Client: The target is a Thioalkalivibrio peptidyl-prolyl cis-trans isomerase: MTTIGEGSRVMLHYRLVLEQGFVADSSGDEPLEFVLGDGTLEPGLERHLIGLEAGTRKDIAIAPGTVFPFAVKAAVQVLDRSAFPSDMPLEPGMIYEFNTPAGDAVPGRIQAVEGDGVTVDFNHPLAGQPFTFEVEIVSVEPAADFDNAGMEGEG

The starting design is an 88-residue minibinder: GLTEEEFKEIMEDQRKYLKEKAKELIERFKKGEDVVDILMNFFSLESEFLKMLPQEEYTKKEMKKLRHMGKNVLWEEYHKFILELDKQ

The predicted pose of the binder on its target:
Amino acid sequence: MTTIGEGSRVMLHYRLVLEQGFVADSSGDEPLEFVLGDGTLEPGLERHLIGLEAGTRKDIAIAPGTVFPFAVKAAVQVLDRSAFPSDMPLEPGMIYEFNTPAGDAVPGRIQAVEGDGVTVDFNHPLAGQPFTFEVEIVSVEPAADFDNAGMEGEG
Amino acid sequence: GLTEEEFKEIMEDQRKYLKEKAKELIERFKKGEDVVDILMNFFSLESEFLKMLPQEEYTKKEMKKLRHMGKNVLWEEYHKFILELDKQ
């Protein structure tokens, strides 16, 4: 039984899922193949893979601030209400999608609406949030230098 | 195909490129650009990075690794930028 360790080549599916079921990130349609430590997967997530073996399906609860940093206050900005459509209701907790210059939609969480001021949190959606790291381990190969080297004991 | 050593070098070059782009945004902030505009441009970096990667030069697995590395680097650089803002 080969289990995941330092330098293992791993093929897996994953999803990062918020409490309400929103999928914030995933491996997509095809499994992600990488070597632990090569920079492909977030290191804080990689640590949870140690000891797992092929065929494992696991839902791992991730506490706030343990993988992604806690929300940073400077990413919370107060915008004028006029920056939003005048007929759109804005409520705390609402996620509003801002258009970037490149044409992408970026979520900002409404924290407060007070008079003409709208407080928006532009931190990463997972920053300061609990989430589930859902994994399915497809294959595990040991580090190339260890696969069949003559590690023989006398006994 | 690329050797693993060649791909590792490409990964490092792309990491450096992304860090340089993040530094450019910090400089624009220092020159007085609006913080929200800078934040929007920061979030644009991921999609711009992905659009510039030539699919024909990489395997699907290599492209996927580049995509995930890019997300990790940009989140790391974004956090550093926000911490610098917090010092203001």

Where do they meet?

Consultant: Binder helix 2 lies against target Q77, V106 and F122. Helix 3 runs from an acidic region around target D25, E33 and D38 to a nonpolar patch at V72 and A75. All structures here are modeled, and the binding effects are estimates untested by experiment.

Client: Binder K64, in helix 3, hydrogen-bonds to the backbone of target S27 and E30. Does K64R make a weaker binder?

Consultant: No, predicted binding is about unchanged. Arginine keeps those bonds and adds one to target P31's backbone, but either long cation apparently serves. The start remains the running best.

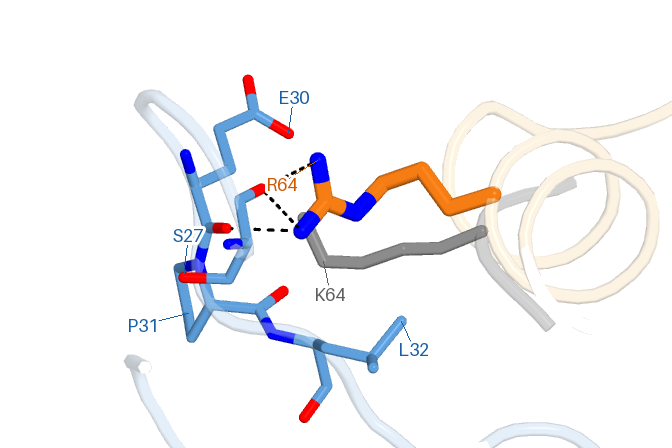
K64R beside target S27, E30, P31 and L32, with the old side chain gray, the new orange and target residues blue. Here and below, any dashes link polar atoms that lie close in one sampled model; the text goes by what most predictions agree on, which may be fewer bonds.

Client: Binder V35 touches target Q77, K65 pairs with target D38, and D86 touches target V72. Might you tell me whether V35T+K65R+D86E weakens binding?

Consultant: It is predicted to be far stronger, in fact. T35 only grazes Q77, R65 keeps the salt bridge and spreads over target E33, F34 and T40, and E86 also reaches target A74. No single mutation can take the credit. This mutant becomes the running best.

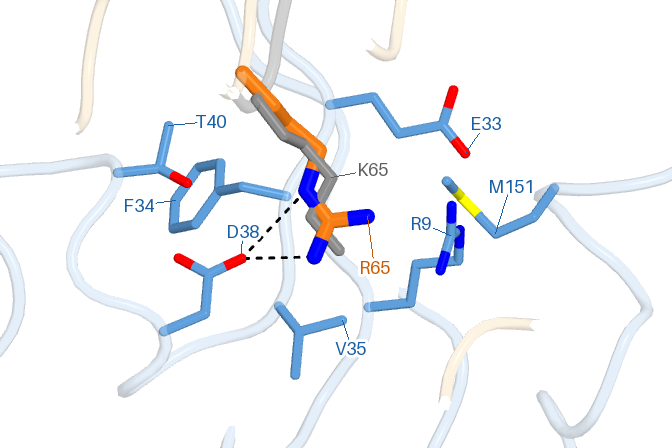
K65R near target R9, E33, F34, D38 and T40.

Client: Any binding penalty from R65M, which replaces that partner of target D38?

Consultant: Yes, a large predicted penalty. Methionine still touches target E33, F34 and T40 but cannot form the salt bridge, suggesting that charge matters more than packing here. R65 stays.

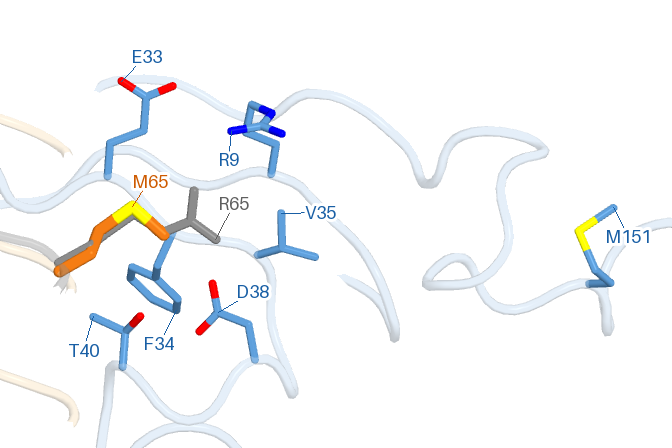
R65M near target E33, F34, D38 and T40.

Client: Binder K51, in helix 2, hydrogen-bonds to target A102's backbone. If we make K51E, do we lose affinity?

Consultant: No, predicted affinity is about the same. Glutamate finds no lasting target contact, so that bond seems dispensable. The mutation is not carried forward.

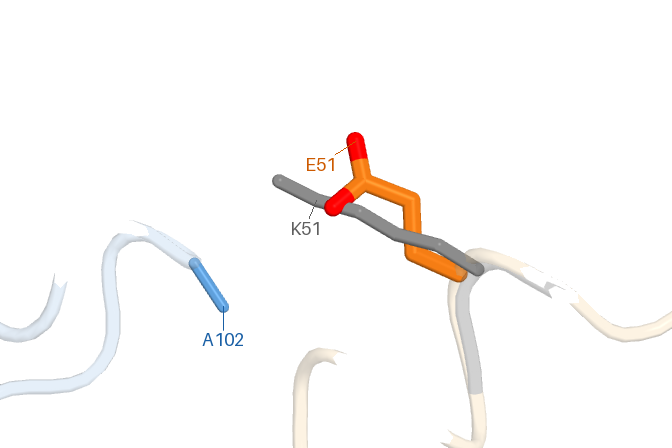
K51E beside target A102.

Client: Binder F43 rests on target V106, K71 pairs with target D25, and I82 covers target V72 and A75. Does F43K+K71M+I82R weaken the interaction?

Consultant: Yes, it is predicted to weaken greatly, and the mutant is dropped. It cannot be placed reliably, so its contacts are unknown. Charging two hydrophobic positions and removing a salt bridge could each hurt.

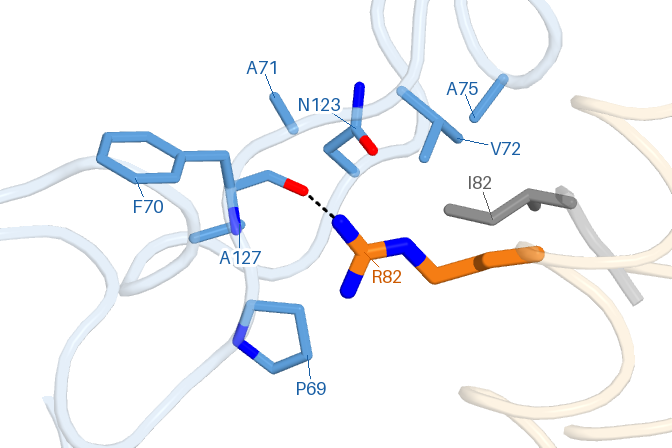
I82R near target P69, V72 and A75.

Client: Binder R65 pairs with target D38 while sitting near target R9. Does R65K make a weaker binder?

Consultant: No, a far stronger one in the prediction. Lysine keeps the salt bridge without the close approach to positive R9, which plausibly eases repulsion. Binder W75 also gains contact with target P107 and N123. This is the new running best, retaining T35 and E86.

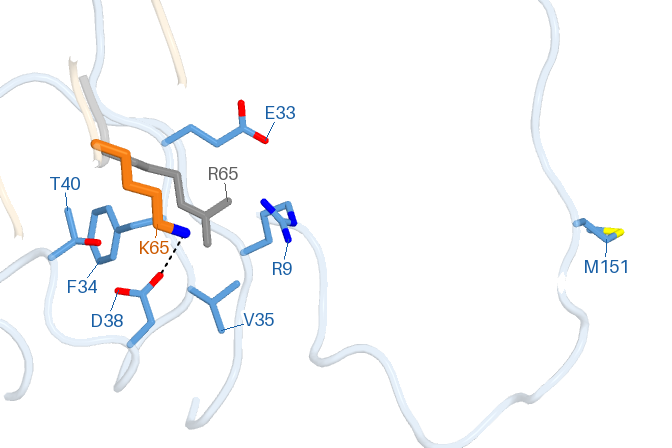
R65K near target R9 and D38.

Client: Binder H68, in helix 3, hydrogen-bonds to target Y14 and nestles against it and L32. I wonder whether H68R weakens binding.

Consultant: Yes, modeled binding is much weaker. Arginine keeps those contacts and adds target D25 and T40, but binder K65 loses target D38 and nears target R9. The longer side chain may disturb its neighbors, so H68 stays.

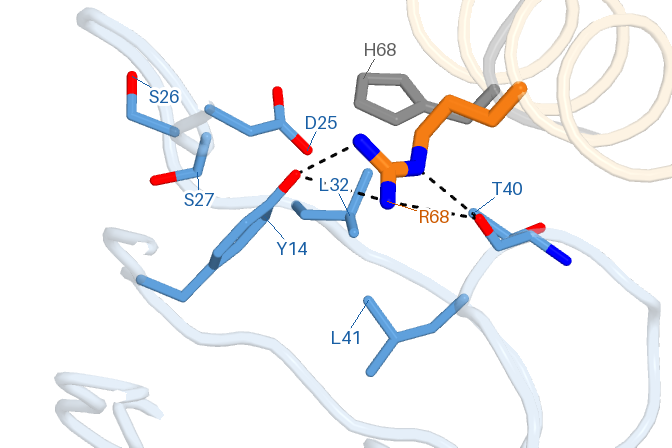
H68R among target Y14, D25, L32 and T40.

Client: Any penalty from F43L, where helix 2 meets target V106?

Consultant: Yes, a large computed penalty. Leucine touches target V106 and F122, while binder L39 shifts from F122 to target Q77. The aromatic ring may support a better fit along the helix. F43 stays.

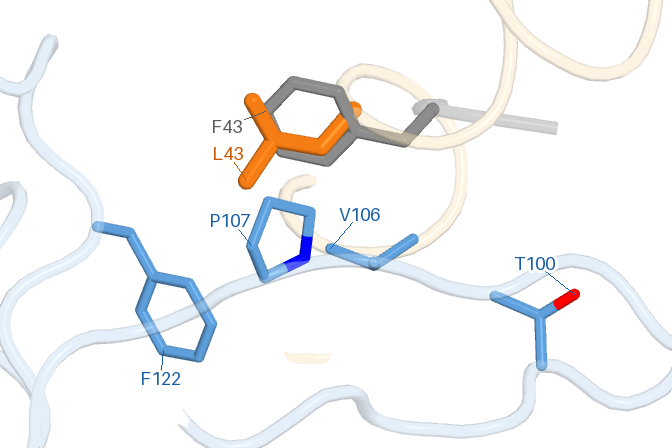
F43L beside target V106 and F122.

Client: Binder T35 touches target Q77, H68 meets target Y14 and L32, and E86 contacts target V72, A74 and K73's backbone. If we make T35V+H68R+E86D, do we lose affinity?

Consultant: Yes, predicted affinity falls sharply. V35 scarcely reaches Q77, R68 pairs with target E42, and D86 keeps only V72. Binder K65 again loses its salt bridge. H68R is costly alone, so the two reversions cannot be judged separately. None is kept.

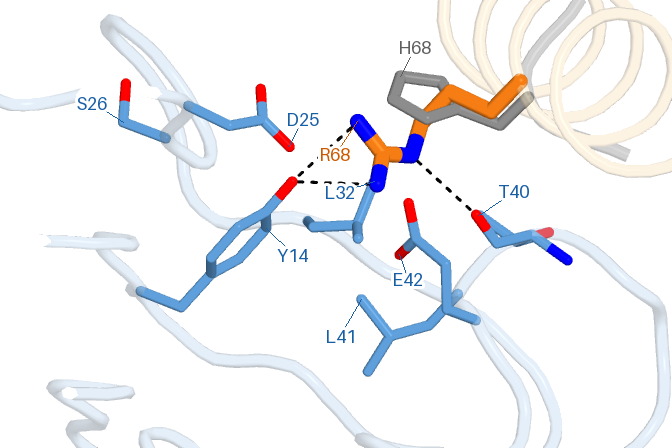
H68R among target Y14, L32, T40 and E42.

Client: Binder A22, in helix 1, and K51 have no stable target contact in the running best, while I82 covers target V72 and A75. Does A22G+K51P+I82A weaken the interaction?

Consultant: Yes, the modeled interaction weakens greatly. G22 and P51 remain without partners, and A82 loses A75. Glycine and proline can also destabilize helices, but this mutant cannot separate the causes. It is set aside.

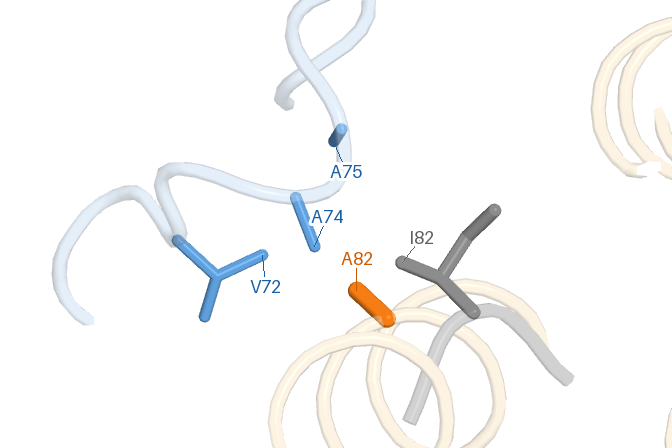
I82A, within the triple mutant, near target V72, A74 and A75.

Client: Does I82A alone, at that same patch, make a weaker binder?

Consultant: Yes, much weaker by prediction, even without glycine or proline. Alanine reaches target V72 but not A75, and binder W75 loses target P107. Isoleucine's bulk probably helps seat helix 3, and it stays.

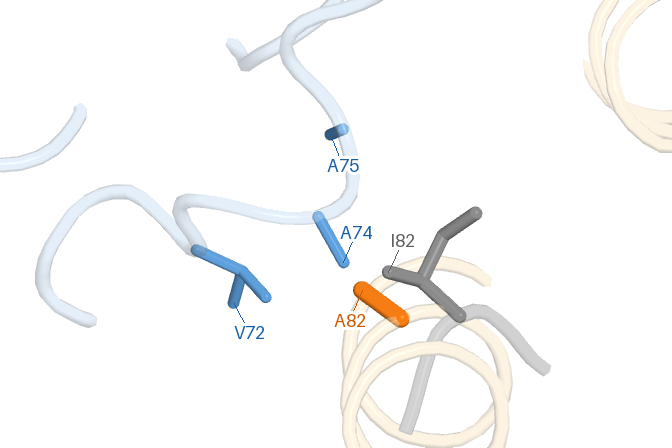
I82A near target V72, A74 and A75.

Client: Returning to the ring against target V106, could you tell me whether F43R weakens binding?

Consultant: Yes, expect a far weaker binder. Arginine still touches V106, but binder W75 loses target P107. With leucine also faring poorly, the site seems to prefer a nonpolar ring. F43 is retained.

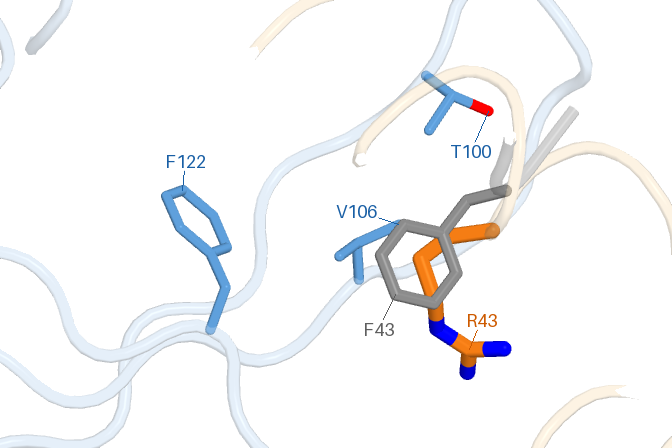
F43R beside target T100, V106 and F122.

Client: Binder K71, in helix 3, forms a salt bridge with target D25. Any penalty from K71H?

Consultant: Yes, a heavy predicted one, with no dependable binding arrangement to inspect. Histidine is shorter and mostly neutral, so it probably cannot replace that pairing. K71 stays.

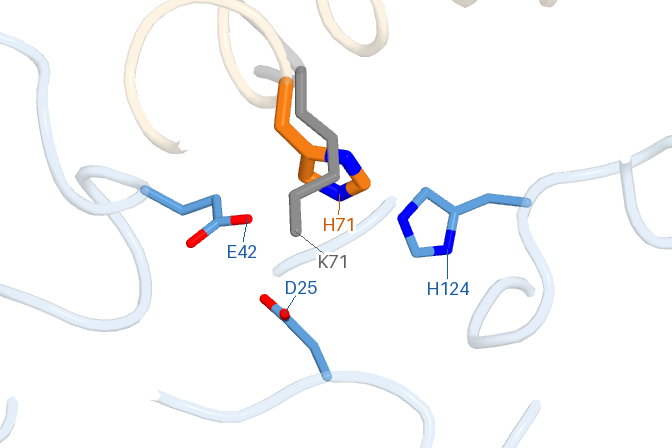
K71H near target D25, E42 and H124.

Client: Binder E86, near the end of helix 3, touches target V72 and A74 and hydrogen-bonds to K73's backbone. If we make E86R, do we lose affinity?

Consultant: Yes, computed affinity drops steeply. The mutant's placement is uncertain, so losing the hydrogen-bond acceptor or repelling target K73 are only possible explanations. E86 stays.

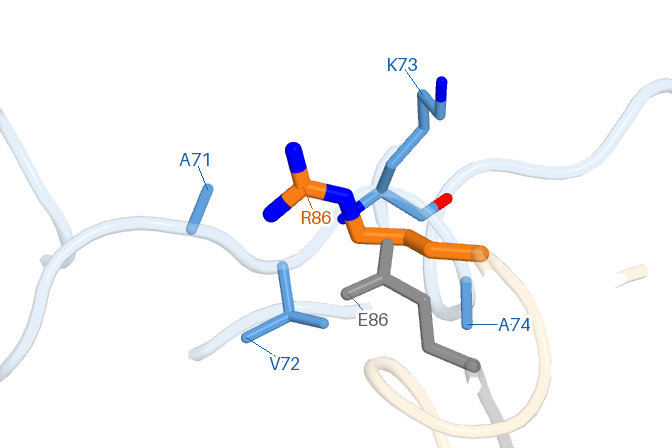
E86R, overlaid on the earlier design's pose, near target V72, K73 and A74.

Client: Binder N72, in helix 3, hydrogen-bonds to the backbone of target G39 and T40. Does N72H weaken the interaction?

Consultant: No, the predicted interaction is essentially unaffected. Histidine keeps the T40 bond, loses the G39 bond, touches target L41 and bonds to target E42, apparently an even trade. The running best keeps N72.

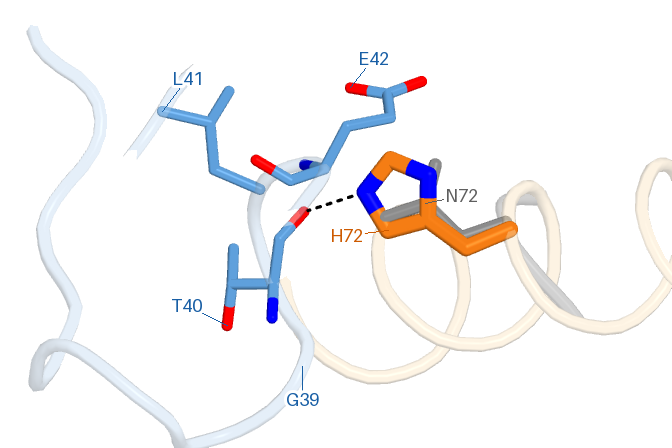
N72H beside target G39, T40, L41 and E42.

Client: Which design is best overall?

Consultant: V35T+D86E, predicted to bind far better than the start, with a confidently modeled interface: GLTEEEFKEIMEDQRKYLKEKAKELIERFKKGEDTVDILMNFFSLESEFLKMLPQEEYTKKEMKKLRHMGKNVLWEEYHKFILELEKQ

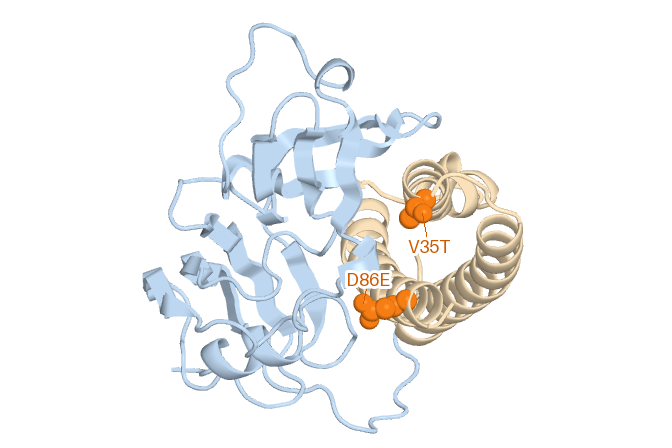
The final complex, with the target pale blue, the binder pale orange and the V35T+D86E side chains as orange spheres.

Client: What does this target want from a binder?

Consultant: The predictions favor nonpolar bulk at two binder positions: phenylalanine at 43 against target V106, and isoleucine at 82 against target V72 and A75. They favor lysines at 65 and 71 to meet target D38 and D25, and histidine at 68 beside target Y14. Binder T35 and E86 are favored together. Glutamate's extra reach is a plausible reason, though neither mutation is isolated.

Binder positions 51, 64 and 72 tolerate the replacements tried. The predictions argue against leucine or arginine at 43, arginine at 65, 68 or 86, neutral residues at 65 or 71, and shrinking 82 to alanine. Extra contacts seem to help little when they disturb an existing charge pair or bring like charges together.